# A nanobody against a histidine triad (HIT) protein

Target, a HIT protein from Bacteria candidate phyla: MAKYEPTTKDNKCVFCEIVKGNIPAPIFWESDTHMCFLAIDPNTEGFSVVISKEHFDSDPLSLPDEDLGKLIIASKKAAKVLENYFKDVGRVGFIIEGMGINHIHTKLFPMHGTGHLKGGKWEQLLFSHKEDIWIEKYDGYIISAGSKMADLEKLKDLALKLKNSQK

Starting nanobody: QVQLQESGGGLVQAGGSLRLSCAASGTISSIYMMGWYRQAPGKEREFVATIVNGSFTNYADSVKGRFTISRDNAKNTVYLQMNSLKPEDTAVYYCAVVLKGDRGRFYWGQGTQVTVSS

Folding the sequences together gives this model.
């Protein structure tokens, strides 16, 4: 019976195996320190992952500042390839959440239908078919769409608590 | 939960052939990758061959041209045809599976011994 052993010396990181060339991936951008490949389960055409070639854990808040900066710059370079190739893409979304594979990565989302933004036109409206959704506890994907307006006094109270929680 | 059962190992003389099988069962959503790794005594587990769903294959340099990986999608079974075996191929061979959406976790079988005598 198969056993899951995700963090021992005998286990492998899927992204490290891709960097070594042991697992093939559809790589379209690469530098000395990073690579970008198309995801095999995309939610939009061109959905991609930028990874460091060196293994760092996936939590961006634990990544040294310099390495986080390098990841963001690599992500920008790879995203420009997507933006230049897809004429209907004027924005590429970046998400770094670290909930999947334990190897630092940026998810790139070419936002099809936004090509007008390259021409300076801002009149096209983008709509969600779903009602605004409040996330009480995350069990999955980040949703960036807003929800109902909050009570401003509660926001002021929370902001004060957050300020006071800092030294 | 994924169960992996390897079979087909054994003792063979150098120059001979063996075919390994690994059947995946249990709660199987979408399989991203099936593959083979091996571990000789005192060494780290090393890559042998992979097949990524969609028929992309890759091989370690040491086995290229001698080993062939294939997959029966209907049975969720991966095979490793090993030809022209050499004593340095002696190892425990482990089946590996990675599922889509399961955080890139590797699932391993219990291993099957391959011994190549000179």

The nanobody's framework and CDR3 meet target K12, V14 and E17, with CDR3 also reaching Y4, D41 and G100. CDR2 lies along the target's G21–P24 loop, and CDR1 touches target I23 and I40. Numbering is sequential along each chain, without an antibody scheme.

All structures and effects here come from computation, not experiment. Each mutant is built on and compared with the working design, the best so far.

## CDR3 and the target's K12–V14 patch

The first mutant combines T to I at position 50, K to L at 100, R to E at 105 and F to Q at 106. It comes out far behind in the prediction, with no reliable placement on the target. The old side chains hydrogen-bonded to target N22 (T50) and Y4 (R105), and lay against D41 (K100) and K12 and V14 (F106). No single edit can be blamed.

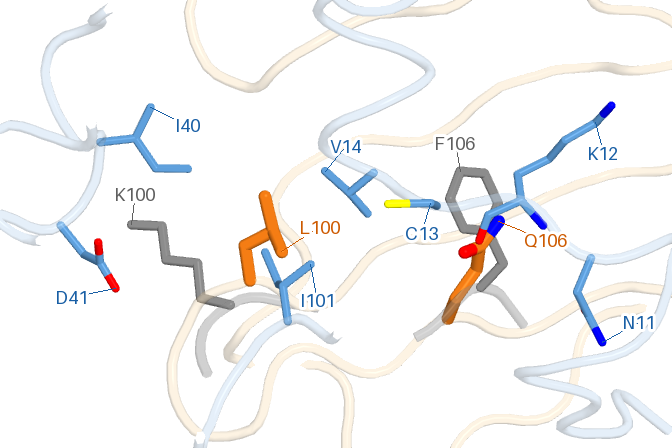
F to Q at 106 and K to L at 100, overlaid on the earlier pose near target K12, V14 and D41, with old side chains gray, new ones orange and target residues blue. Each close-up shows one of several predicted models, with close polar atoms joined by dashes; the discussion ignores those that don't recur across predictions.

F to Y at position 106 alone is predicted to destabilize the complex. The ring keeps target K12 but loses V14, while binder R45 picks up target D10. The added hydroxyl may keep the ring from settling against the nonpolar valine.

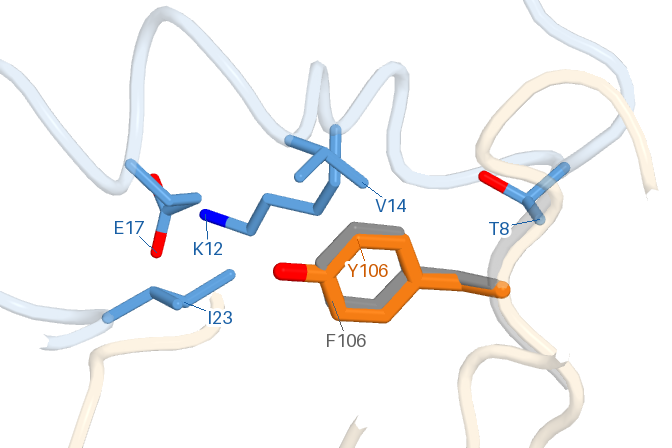
F to Y at 106 near target K12 and V14, with the old binder overlaid on the new pose.

With F to P at position 106, the mutant falls far behind in the prediction and finds no dependable pose. Proline lacks the reach of a ring spanning target K12 and V14, and may also distort the CDR3 backbone.

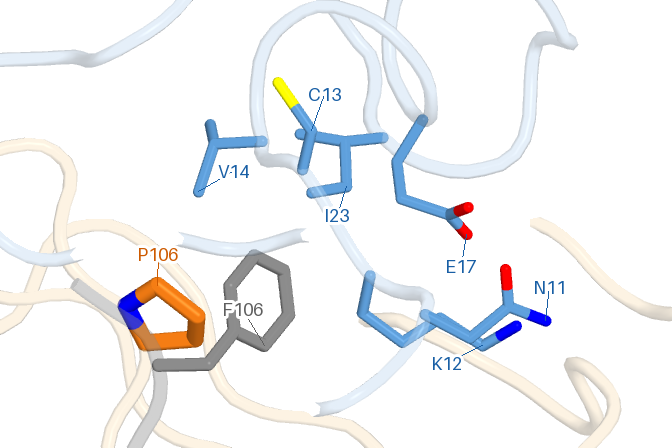
F to P at 106 beside target K12, C13 and V14.

## CDR1, CDR2 and the target's M149–K156 stretch

The next mutant carries Y to H at position 32, F to H at 56, N to S at 58 and Y to N at 107. It is predicted to stabilize the complex greatly and becomes the working design.

The pose shifts. Binder H32 keeps target I40 and trades I23 for M149. Where F56 only grazed target P24, H56 lies against L152, E153 and K156 and hydrogen-bonds to E153. S58 retains the bond to the target's G21 backbone and the P24 contact, and adds N22. N107 gives up a faint touch on target Y4. Binder V52 and N53 now reach target L152, and K100 bonds to the S147 backbone. Engaging this new stretch plausibly explains the gain, though no edit is isolated.

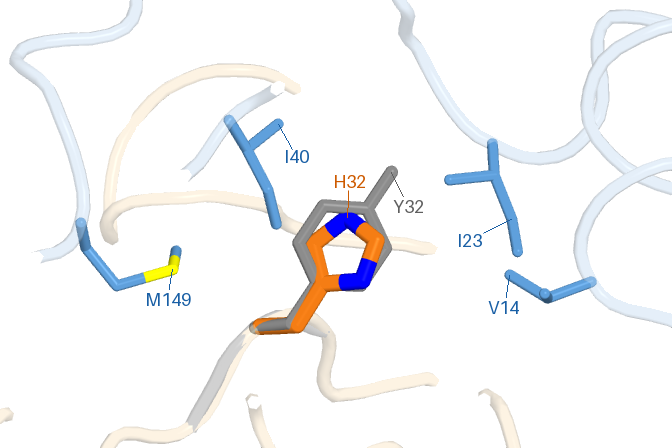
Y to H at 32 near target I23, I40 and M149, with the old binder overlaid on the new pose.

Combining M to S at position 33, N to A at 53, R to I at 105 and F to D at 106 puts the mutant far behind in the prediction, without a credible pose. Binder M33 had covered target I23, N53 had met L152 and the A150 backbone, and F106 had covered K12 and V14. R105 had no lasting contact by this stage. The cost cannot be divided among the edits.

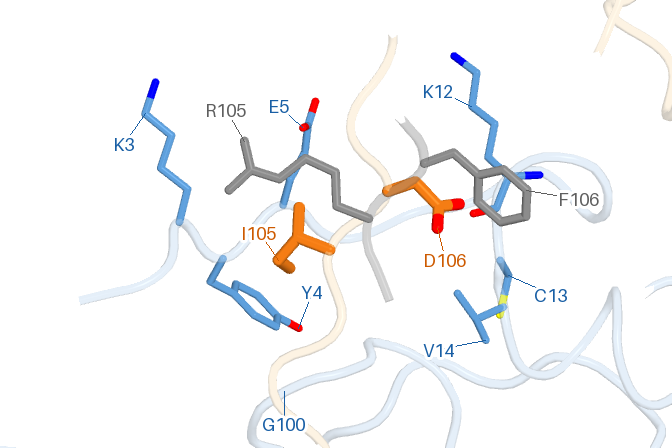
F to D at 106 and R to I at 105 near target Y4, K12 and V14.

F to L at position 106 is predicted to destabilize the complex severely. Leucine holds target K12 but misses V14. Binder K100 also loses target M149, and R103 loses K3 and Y4. Being hydrophobic seems insufficient here, and the flat ring may help position the rest of CDR3.

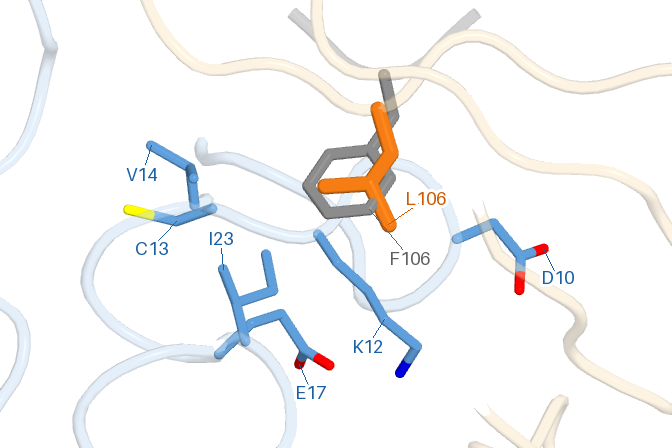
F to L at 106 beside target K12, V14 and E17.

N to E at position 53 leaves the prediction about level and is not kept. Glutamate gives up the hydrogen bond to the target's A150 backbone but rests against M149 and L152, which may compensate.

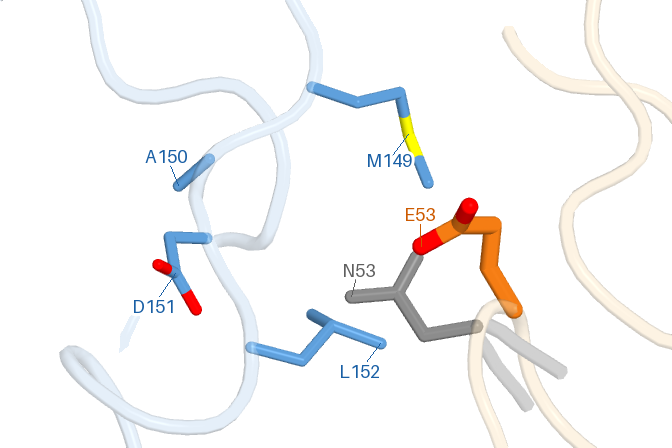
E in place of N at 53, near target M149, A150 and L152.

H to W at position 56 comes out ahead in the prediction and joins the working design. Tryptophan gives up target E153, hydrogen bond included, keeps L152 and K156, and adds P24, A25 and P26. Its broad ring probably suits the largely nonpolar surface between loop and helix. Elsewhere, binder H32 gains a hydrogen bond to target D41, while V52 loses target L152 and K100 loses M149.

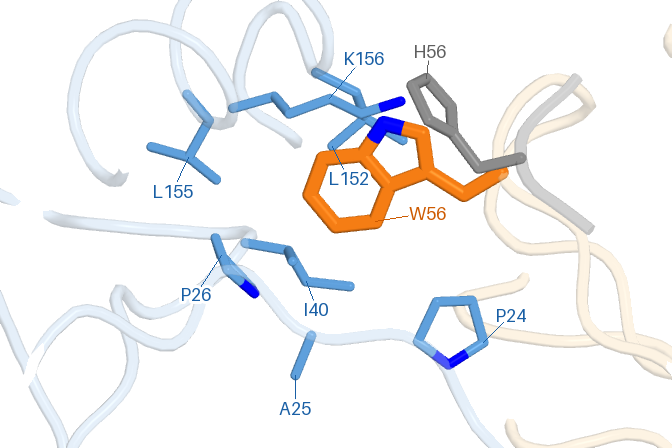
H to W at 56 among target P24, A25, P26, L152 and K156.

S to G at position 55 makes little predicted difference and is set aside. Serine only brushed target L152, so there is little to lose locally. The bond from binder H32 to target D41 also disappears, without evident cost.

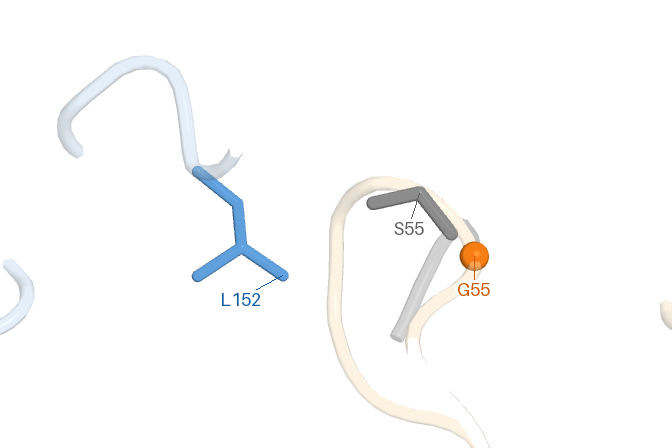
S to G at 55 next to target L152.

## The target's G21–P26 loop and neighboring patches

F to Q at position 106, now on its own, is predicted to destabilize the complex sharply, and no trustworthy pose emerges. A flexible polar amide is probably a poor substitute for a ring against target V14 and the aliphatic part of K12.

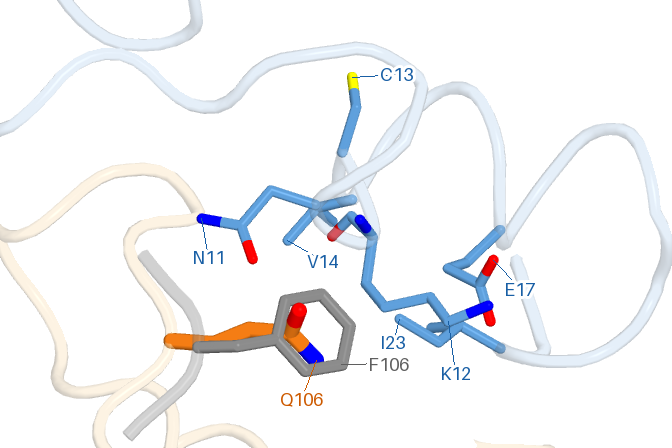
F to Q at 106 near target K12, V14 and E17.

Another mutant has S to R at position 30, T to E at 50, V to T at 52 and W to S at 56. It lands far behind in the prediction and cannot be placed with confidence. Binder S30 had no stable contact, but T50 bonded to the target's N22 backbone, V52 sat on P24, and W56 bridged loop and helix. Disturbing this grip is a likely cause.

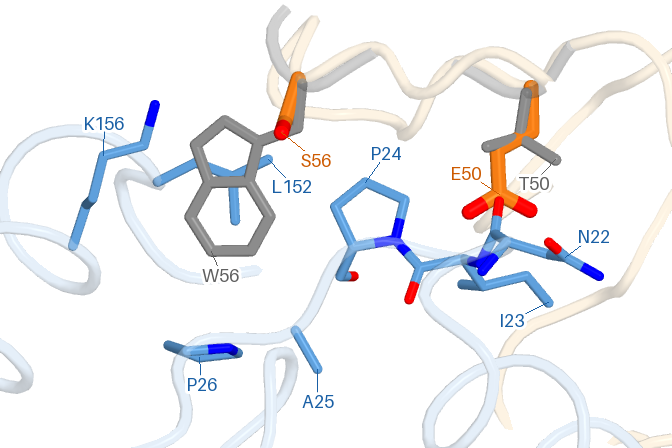
W to S at 56 and T to E at 50, overlaid on the earlier pose near target N22–P26, L152 and K156.

Together, T to I at position 50, S to I at 58, K to R at 100 and R to S at 103 are predicted to destabilize the complex heavily. Binder I50 touches target I23 and I58 touches N22 and P24, but isoleucine has no hydroxyl, and the bonds to the N22 and G21 backbone vanish. R100 keeps its bond to target S147 and swaps D41 for M149. S103 leaves target G100 and bonds to the K3 backbone. Binder F106 gains target E17, and H32 loses its D41 bond. The lost loop bonds may matter most, but neither is tested alone.

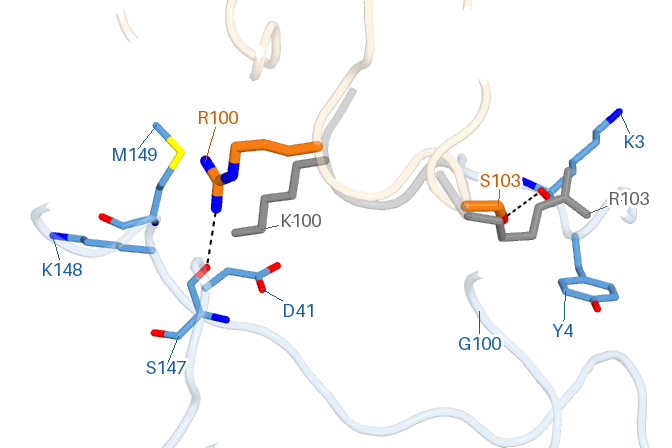
R to S at 103 and K to R at 100 near target K3, D41, G100, S147 and M149.

The prediction hardly moves with S to T at position 55, and serine stays. Threonine only skims target L152 and E153, and binder K100 loses target D41. Like glycine, it suggests that this peripheral position tolerates small residues.

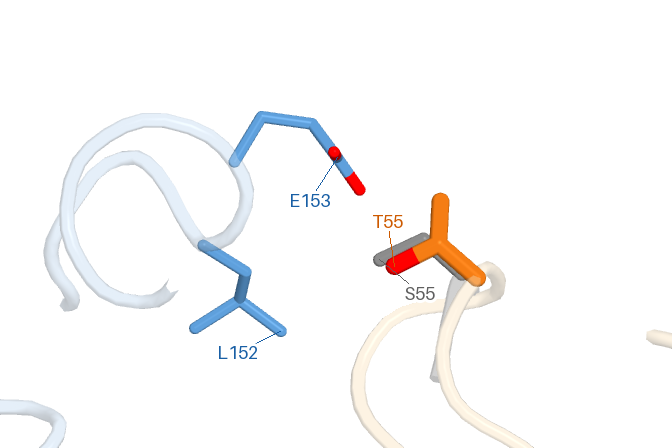
S to T at 55 beside target L152 and E153.

S to N at position 30, T to A at 57, S to W at 58 and F to Y at 106 jointly come out far behind in the prediction, with no convincing pose. Binder S30 and T57 had little or no contact. Tryptophan may crowd the loop where S58 bonded to target G21, and Y106 was already unfavorable alone in the starting design.

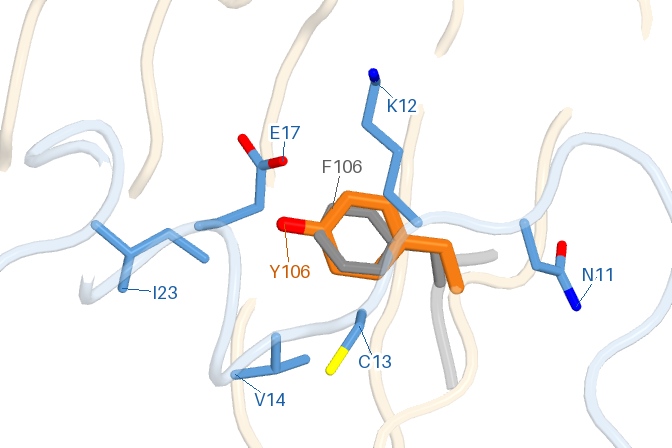
F to Y at 106 among target K12, V14 and I23.

A mutant with S to G at position 30, M to K at 33, S to I at 58 and R to S at 103 is predicted to be much less stable, and its pose is uncertain. It puts a charge where binder M33 covered target I23, removes the hydroxyl near G21, and shortens the side chain that reached G100. Any of these could contribute.

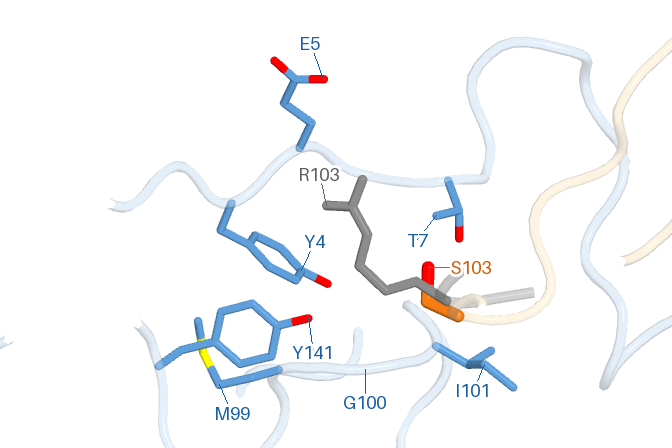
R to S at 103, overlaid on the earlier pose near target Y4, G100 and I101.

F to E at position 106 trails far behind in the prediction, with no settled pose. Although target K12 is positively charged, a carboxylate apparently cannot replace the ring's nonpolar contact with K12 and V14.

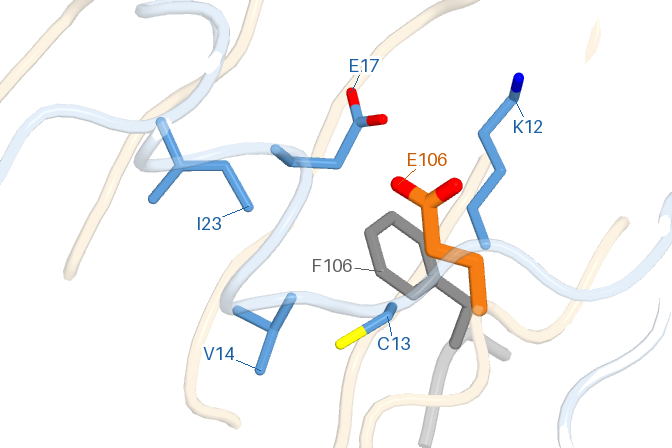
F to E at 106 near target K12, V14 and E17.

## What the target wants

The best design carries Y to H at position 32, F to W at 56, N to S at 58 and Y to N at 107. It comes out far ahead of the start in the prediction, with a confidently modelled interface.

Final nanobody: QVQLQESGGGLVQAGGSLRLSCAASGTISSIHMMGWYRQAPGKEREFVATIVNGSWTSYADSVKGRFTISRDNAKNTVYLQMNSLKPEDTAVYYCAVVLKGDRGRFNWGQGTQVTVSS

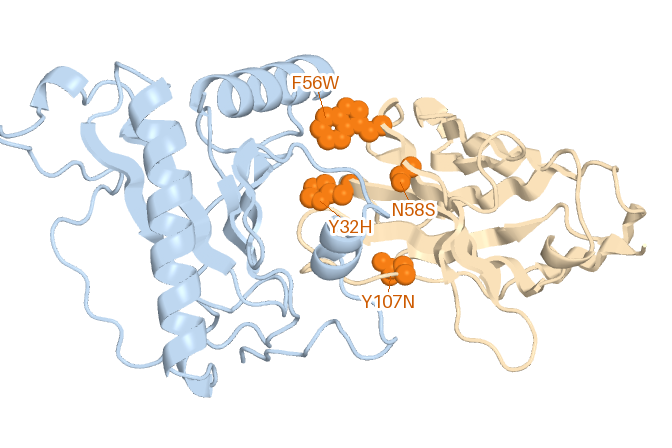
The final complex, with the target pale blue, the binder pale orange and side chains that differ from the start as orange spheres.

The predictions favor phenylalanine at binder position 106, against target K12 and V14. Every replacement tried alone falls behind, even tyrosine and leucine. At position 56 they favor a large aromatic, with tryptophan spanning target P24–P26, L152 and K156.

Other preferences are less certain because they rest on combined edits. Small hydroxyl residues at binder positions 50 and 58 suit the target's N22 and G21 backbone, while nonpolar M33 and V52 cover target I23 and P24. Binder H32 fits by target I40, D41 and M149, and K100 reaches D41 and S147. Framework Y37, R45, F47 and W108, never edited, meet target K12, E17 and N22.

Positions 53 and 55 tolerate the few edits tried. The predictions argue against replacing the ring at 106, and more tentatively against bulky or charged residues at 50 and 58 or polar ones at 33.